# Reading a nanobody interface, one side chain at a time

Our target is Stage 0 sporulation protein A homolog.

Target sequence: MGELKFVVVDDAVFMRTLIKRMIEENINYHVVGEGANGREAIEQAKRNQPDIMTLDITMPEMDGIMAIKEILEVSPATKIIMVSAMGQQAMVIDAIKMGAKDFIVKPFDKTRVQQAIENVINL

Starting nanobody, numbered sequentially along the chain: QLQLVESGGGLVQAGGSLRLSCTASGSTHDMGWFRQGPGKEREFVAYILVGSGYTQYADSVKGRFTISRDNAKNTLYLQMNSLKSEDTAVYYCAAYRYPEPRNYDVWGKGTRVTVSS

Modelled complex:
Amino acid sequence: MGELKFVVVDDAVFMRTLIKRMIEENINYHVVGEGANGREAIEQAKRNQPDIMTLDITMPEMDGIMAIKEILEVSPATKIIMVSAMGQQAMVIDAIKMGAKDFIVKPFDKTRVQQAIENVINL
Amino acid sequence: QLQLVESGGGLVQAGGSLRLSCTASGSTHDMGWFRQGPGKEREFVAYILVGSGYTQYADSVKGRFTISRDNAKNTLYLQMNSLKSEDTAVYYCAAYRYPEPRNYDVWGKGTRVTVSS
């Protein structure tokens, strides 16, 4: 259970801050990059090779689902946790089929975030 | 159109207290406070989640500041006690709107707090 590197991707500054703070409540977890759309998610994956990426589904320009394949091409070891709103279950299912490993639904708290991380860290 | 209006800022001596308010014009979800001191980047202060009421604070304000919410009044509060000069900043209220895909941050214009030594 060593240190883990994270990238957090969401188009809203406040939501990225919430997610980062919830992740970093564990001292061994470090957010090393942030993105606001699917293209930035791919760039951050390439640059940082994170262990885990939290990836919002709906974002302007390029949504999270469109980015999954390329993220995994440029960072094959990255575990993707999708971040969805209520009512996006069909989109979550599509993301899992494309290689995402788990999901969390807004609104959420630190317990749900930490559980999603634990669900994926040894896959 | 969700709008956030902060109030309650002002000049206070170190060790004093202030209560900031943020009134929302419509339904809100998760809400929080940020601040920007002179020559500094905007930093997180506190947030509160709508459903559970879970709160988190920046380390620099833990034990001195309390975030709370009055759902009947659509109003977010920040009680600031034991104020220090480093708490001098413009304080911004923020909220995250649901549902997606049109979710986005909403920010107030800020209220200035000056703590004199």

All the structures and binding effects here are computed rather than measured, and they may be mistaken.

## The binder's CDR1 edge and CDR3

We begin with p.Gly32Arg. The binder's Gly32 sits in the strand following CDR1, where it just grazes the target's Phe14. Relative to the starting design, our incumbent, this mutant is predicted to bind far worse. It has no reliable bound structure, but I suspect a long, charged side chain cannot fit where glycine sits.

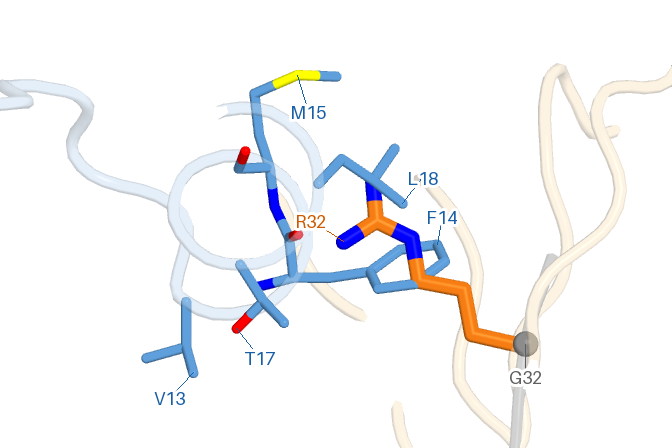
p.Gly32Arg on the earlier pose near target Phe14 and Leu18, with the old residue gray, the new one orange and target residues blue. Only one of the repeated predictions is pictured each time, with dashes for its possible hydrogen bonds; only those that persist from model to model count as bonds in the text.

Now take p.Tyr98Leu, in CDR3, where the tyrosine rests against the target's Lys106 and Pro107. If we introduce leucine, binding is expected to weaken. The new contacts are uncertain, though leucine plausibly makes a poor substitute for a flat ring lying against proline and lysine.

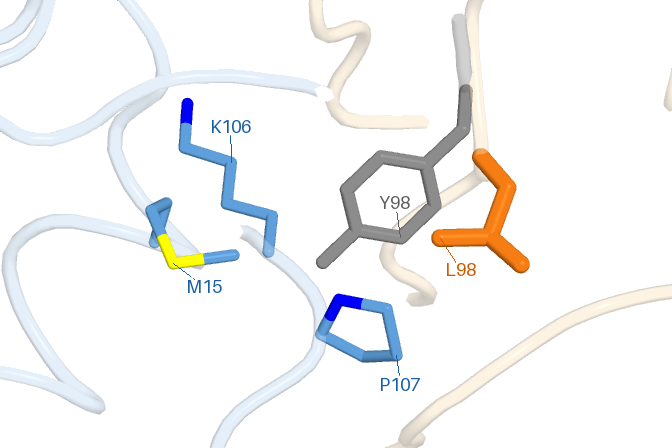
p.Tyr98Leu beside target Met15, Lys106 and Pro107.

Nearby, p.Tyr96Ala replaces a tyrosine that touches the target's Ala12, Phe14, Met15 and Lys106, and hydrogen-bonds to that lysine. The predicted effect on affinity is strongly detrimental. No dependable pose emerges. Presumably a methyl group leaves most of that surface uncovered, and it cannot supply the hydrogen bond.

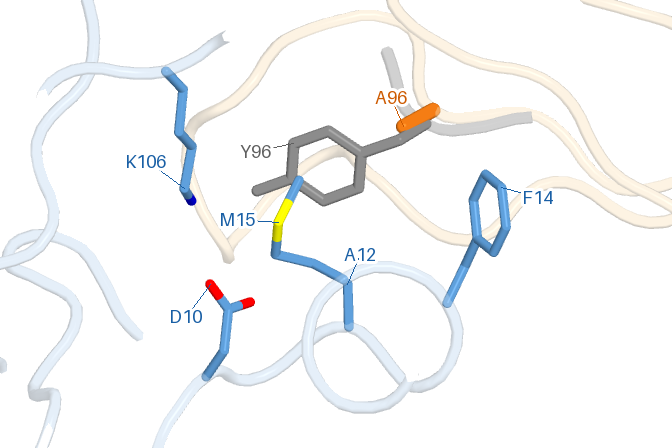
p.Tyr96Ala on the earlier pose, with target Ala12, Phe14, Met15 and Lys106.

Toward the end of CDR3 we have p.Asp105Ser. The aspartate lies against the target's Ala12 and Phe14 and hydrogen-bonds to the backbone of Val13 and Phe14. Against the incumbent, the mutant is computed to bind much more weakly, and its placement is unclear. A carboxylate suits the exposed backbone amides at the start of a helix, so serine may lack both the reach and the charge.

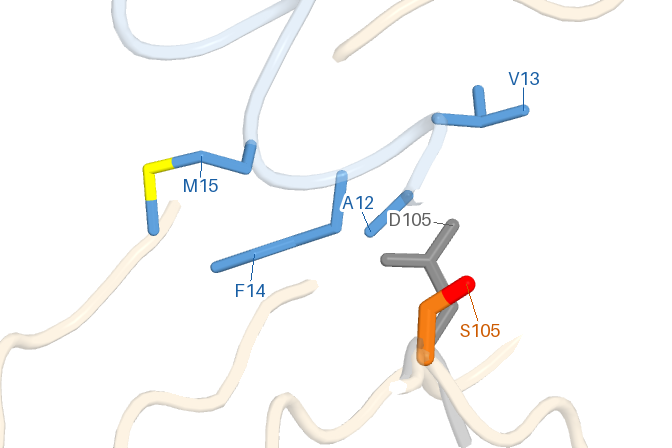
p.Asp105Ser with target Ala12, Val13, Phe14 and Met15.

What about p.Tyr98Phe, which removes the hydroxyl from the ring facing the target's Lys106 and Pro107? With this mutation, modelled binding falls sharply. We get no trustworthy complex. An aromatic ring alone is apparently insufficient, although the tyrosine shows no hydrogen bond to the target that would explain why.

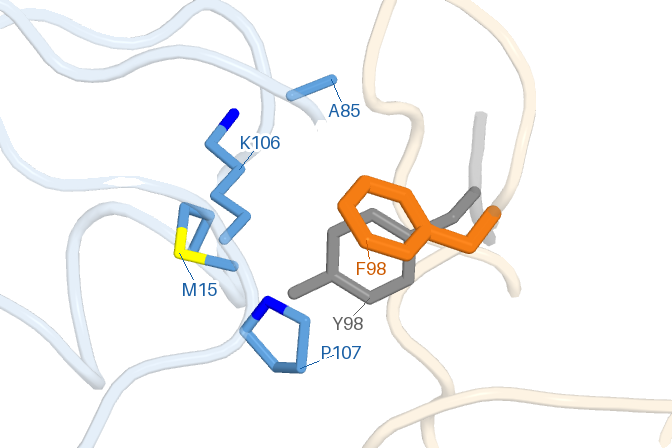
p.Tyr98Phe on the earlier pose, near target Met15, Lys106 and Pro107.

Next, p.Pro101Ser changes a CDR3 proline that makes no lasting contact with the target. The predicted effect is beneficial, and this mutant becomes the incumbent. Serine makes no lasting contact either, but the binder's Trp107 now meets the target's Phe14. Perhaps releasing proline's backbone constraint lets the loop settle differently.

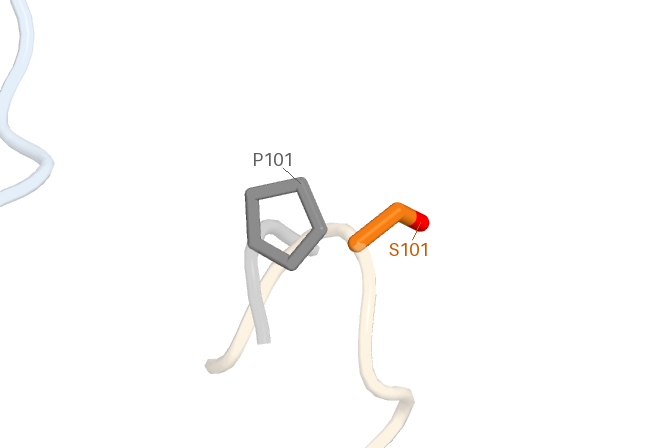
p.Pro101Ser, with the old binder laid onto the new pose and no target residue near enough to draw.

On that background, p.Tyr96Asp puts an acid in place of the ring spanning the target's Ala12, Phe14, Met15 and Lys106. Relative to the incumbent, predicted binding is far worse, with no clear pose. You might imagine aspartate pairing with the lysine, but any such attraction seems unable to replace the ring's packing.

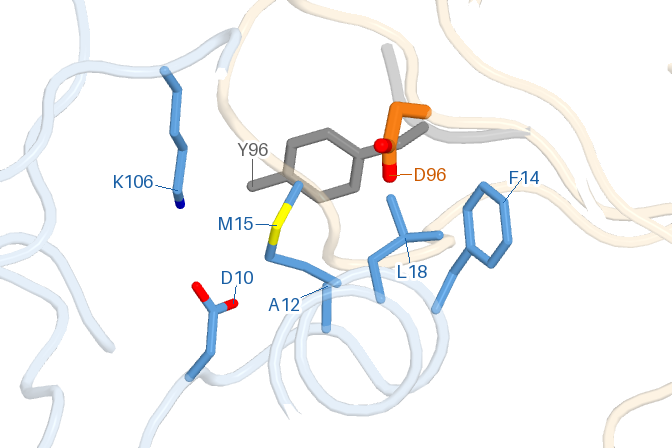
p.Tyr96Asp on the earlier pose, among target Asp10, Phe14, Met15 and Lys106.

At the base of CDR3, p.Ala95Val enlarges a residue that only brushes the target's Phe14. If valine goes in, binding is expected to weaken greatly. The complex is too uncertain to read, but a branched side chain may crowd the foot of the loop.

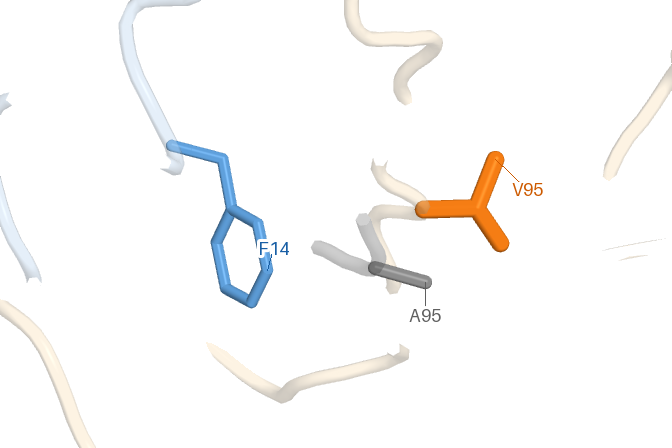
p.Ala95Val next to target Phe14.

We return to p.Tyr98Leu, now with Ser101 in the binder and the tyrosine touching the target's Met15 as well as Lys106 and Pro107. The computed effect on affinity is severely detrimental. Again we cannot place the mutant reliably. The penalty is larger this time, possibly because the tyrosine has more packing to lose.

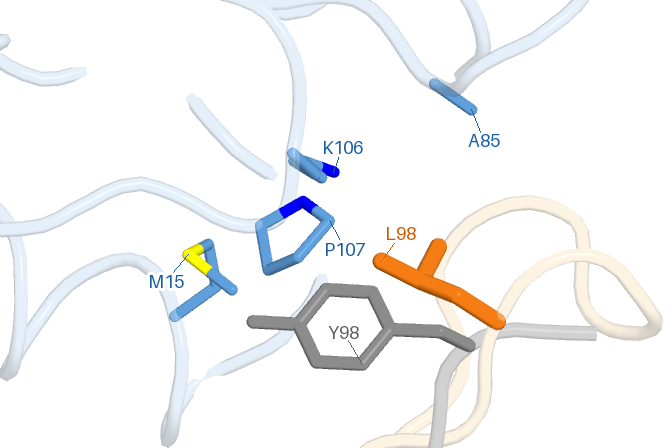
p.Tyr98Leu with target Met15, Ala85, Lys106 and Pro107.

## CDR2 and the CDR3 tyrosines

Over in CDR2, p.Leu49Pro replaces a leucine nestled against the target's Met22 and Asp109. This mutant is predicted to bind worse than the incumbent. Proline holds neither contact, and hydrogen bonds disappear between binder Tyr54 and target Glu25, and between binder Gln56 and target Arg21. Instead, Tyr54 leans on the target's Asp109, while binder Asn103 hydrogen-bonds to the target's Asp56 and Lys106. I read this as a shifted interface whose gains do not cover its losses.

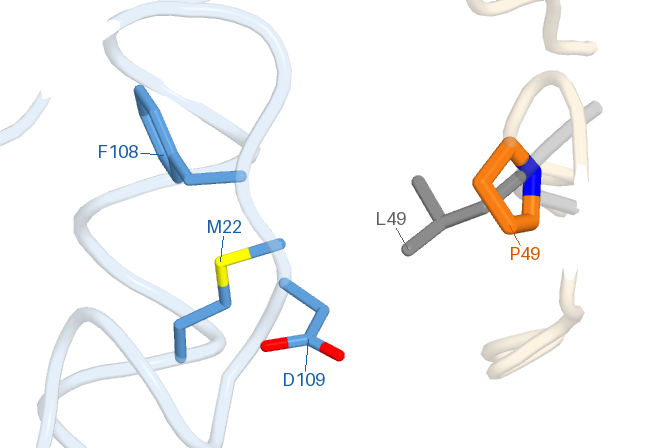
p.Leu49Pro beside target Met22, Phe108 and Asp109.

Back in CDR3, p.Tyr96Gln swaps in an amide for the ring that covers the target's Ala12, Phe14 and Met15 and bonds to Lys106. With glutamine introduced, we expect much weaker binding. No convincing pose results. Glutamine can form hydrogen bonds, so that ability alone is probably not enough.

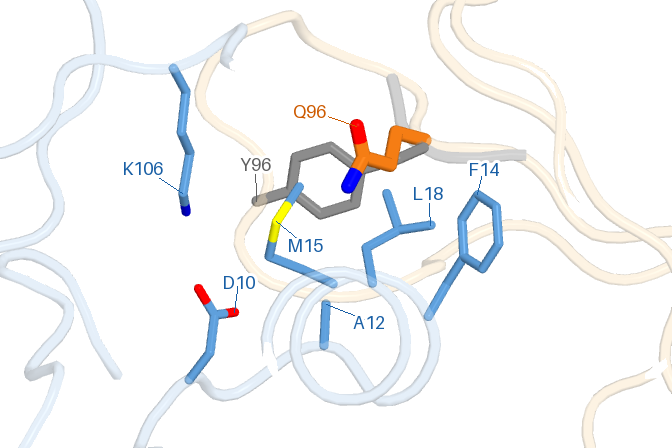
p.Tyr96Gln on the earlier pose, with target Ala12, Phe14, Met15 and Lys106.

With p.Tyr98Val, a short, branched residue replaces the tyrosine lying on the target's Met15, Lys106 and Pro107. The predicted effect is heavily detrimental, and the new contacts are unresolved. Taken with leucine and phenylalanine, this suggests that the position depends on the whole tyrosine, beyond simple hydrophobicity.

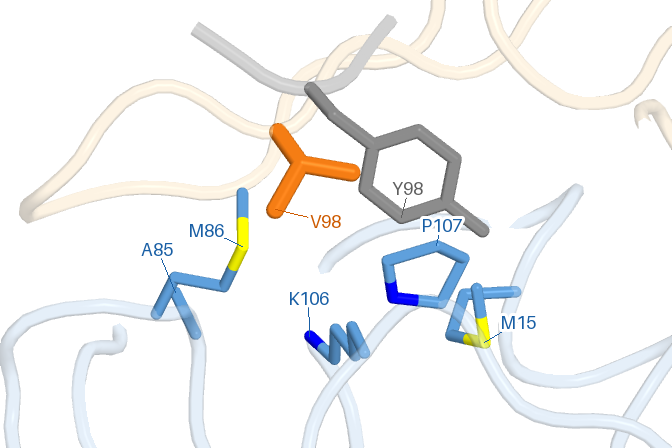
p.Tyr98Val near target Met15, Met86, Lys106 and Pro107.

Then comes p.Tyr96Leu, a nonpolar replacement for the tyrosine contacting the target's Ala12, Phe14, Met15 and Lys106. Compared with the incumbent, it is modelled to bind far worse, without a credible pose. Small, acidic, polar and greasy substitutes all fare badly, so the site likely uses ring and hydrogen bond together.

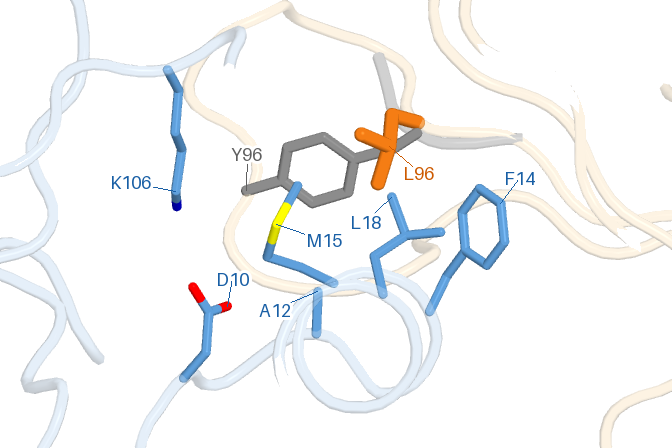
p.Tyr96Leu on the earlier pose, among target Phe14, Met15, Leu18 and Lys106.

In CDR2, p.Tyr54Ser shortens a tyrosine that hydrogen-bonds to the target's Glu25 and touches Lys110. If serine is introduced, binding is predicted to improve, and we carry it forward alongside Ser101. The serine has no persistent partner on the target, so the contacts do not explain the gain. A visible hydrogen bond, it seems, need not make a residue worth keeping.

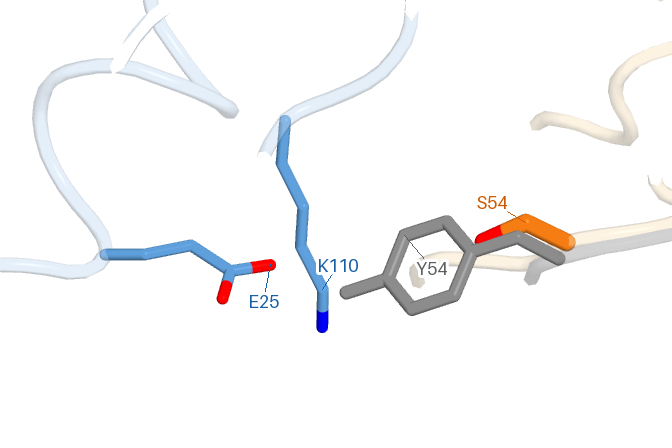
p.Tyr54Ser with target Glu25 and Lys110.

## CDR1 and the length of CDR3

In CDR1, p.Asp30Met changes an aspartate that, in the incumbent, only skims the target's Phe14 and Leu18. The expected effect on affinity is strongly detrimental. There is no reliable structure to inspect. Although those neighbors are hydrophobic, methionine may be too long, or the aspartate may help shape its own loop.

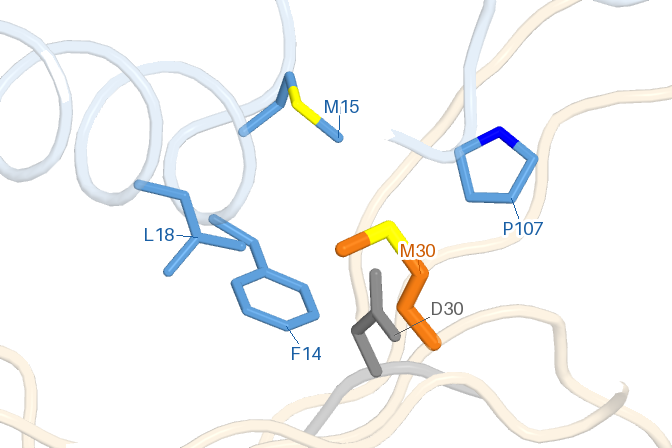
p.Asp30Met near target Phe14, Met15, Leu18 and Pro107.

Consider p.Asn103Tyr, at a CDR3 asparagine in glancing contact with the target's Ala85 and Lys106. Relative to the incumbent, the mutant is predicted to bind far worse. The new tyrosine hydrogen-bonds to the target's Asp10 and Lys106 and presses against Ala12, Met15 and Lys106. But look at its binder neighbors: Tyr96 loses Ala12 and its bond to Lys106, and Tyr98 loses Met15. The newcomer appears to compete for a surface already well served.

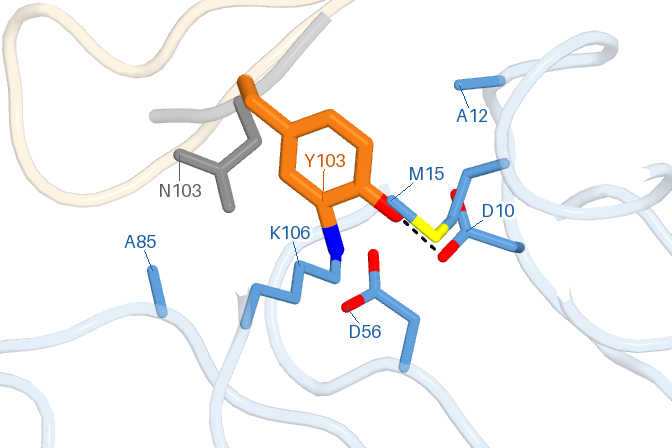
p.Asn103Tyr among target Asp10, Ala12, Met15 and Lys106.

In the same loop, p.Glu100Asp trims one methylene from a glutamate that just reaches the target's Met86. With this mutation, computed binding improves, giving us a new incumbent. Aspartate keeps the charge but has no stable target contact. The contacts offer no explanation, though the shorter side chain might suit the loop's conformation.

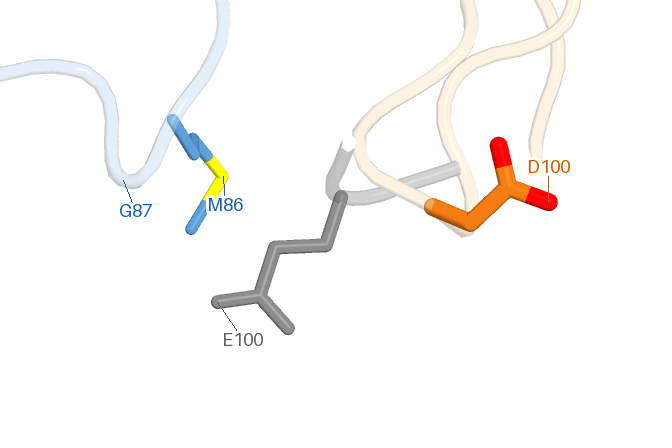
p.Glu100Asp beside target Met86 and Gly87.

We revisit p.Ala95Val with Ser54, Asp100 and Ser101 in the binder, and the alanine still lightly touching the target's Phe14. The predicted effect is again severely detrimental. Valine itself only grazes Phe14, while the binder's Ala94 and Trp107 both lose their packing against that ring. This supports the idea that extra bulk disturbs the base of the loop.

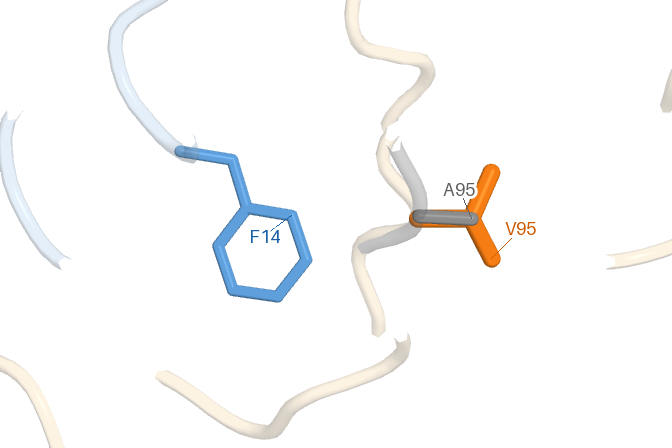
p.Ala95Val alongside target Phe14.

Now p.Asp105Tyr places a ring where aspartate touches the target's Ala12 and Phe14 and bonds to the backbone of Val13 and Phe14. Against the incumbent, modelled binding is far weaker, and the pose is undetermined. Since neither serine nor tyrosine substitutes, a compact carboxylate is probably what this helix end needs.

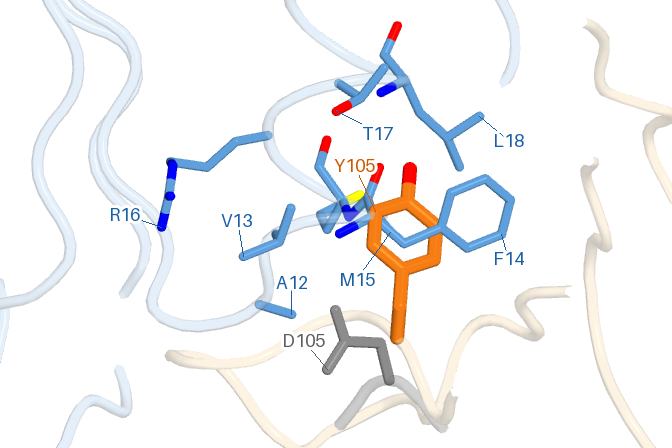
p.Asp105Tyr on the earlier pose, with target Ala12, Val13, Phe14 and Met15.

## The interface as a whole

The best design of the series combines p.Tyr54Ser, p.Glu100Asp and p.Pro101Ser. It is predicted to bind far better than the start, with moderate confidence in the modelled interface.

Its sequence is: QLQLVESGGGLVQAGGSLRLSCTASGSTHDMGWFRQGPGKEREFVAYILVGSGSTQYADSVKGRFTISRDNAKNTLYLQMNSLKSEDTAVYYCAAYRYPDSRNYDVWGKGTRVTVSS

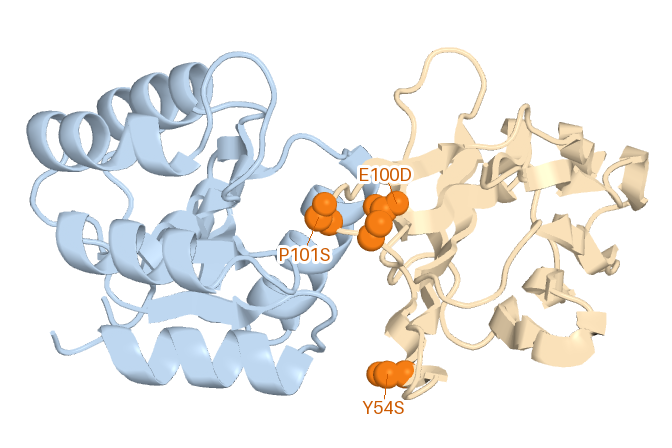
The final complex, with the target pale blue, the binder pale orange and side chains that differ from the start as orange spheres.

So what does this target want? The predictions favor a binder that surrounds the target's Phe14 with Phe34, Tyr47, Ala94, Tyr96 and Trp107, and offers Asp105 to the backbone at the start of that helix. They favor tyrosine specifically at binder positions 96 and 98, covering the target's Met15, Lys106 and Pro107. Further along, the binder's hydrophobic Leu49 meets target Met22, and its polar Gln56 bonds to target Arg21 and Glu25. Of these binder positions, only 49, 96, 98 and 105 are tested directly.

The predictions also favor keeping binder positions 32 and 95 small, and choosing short polar residues at 54, 100 and 101, where steady target contact seems unnecessary. They argue against proline at 49, methionine at 30 and a tyrosine at 103, whose new contacts come at its neighbors' expense.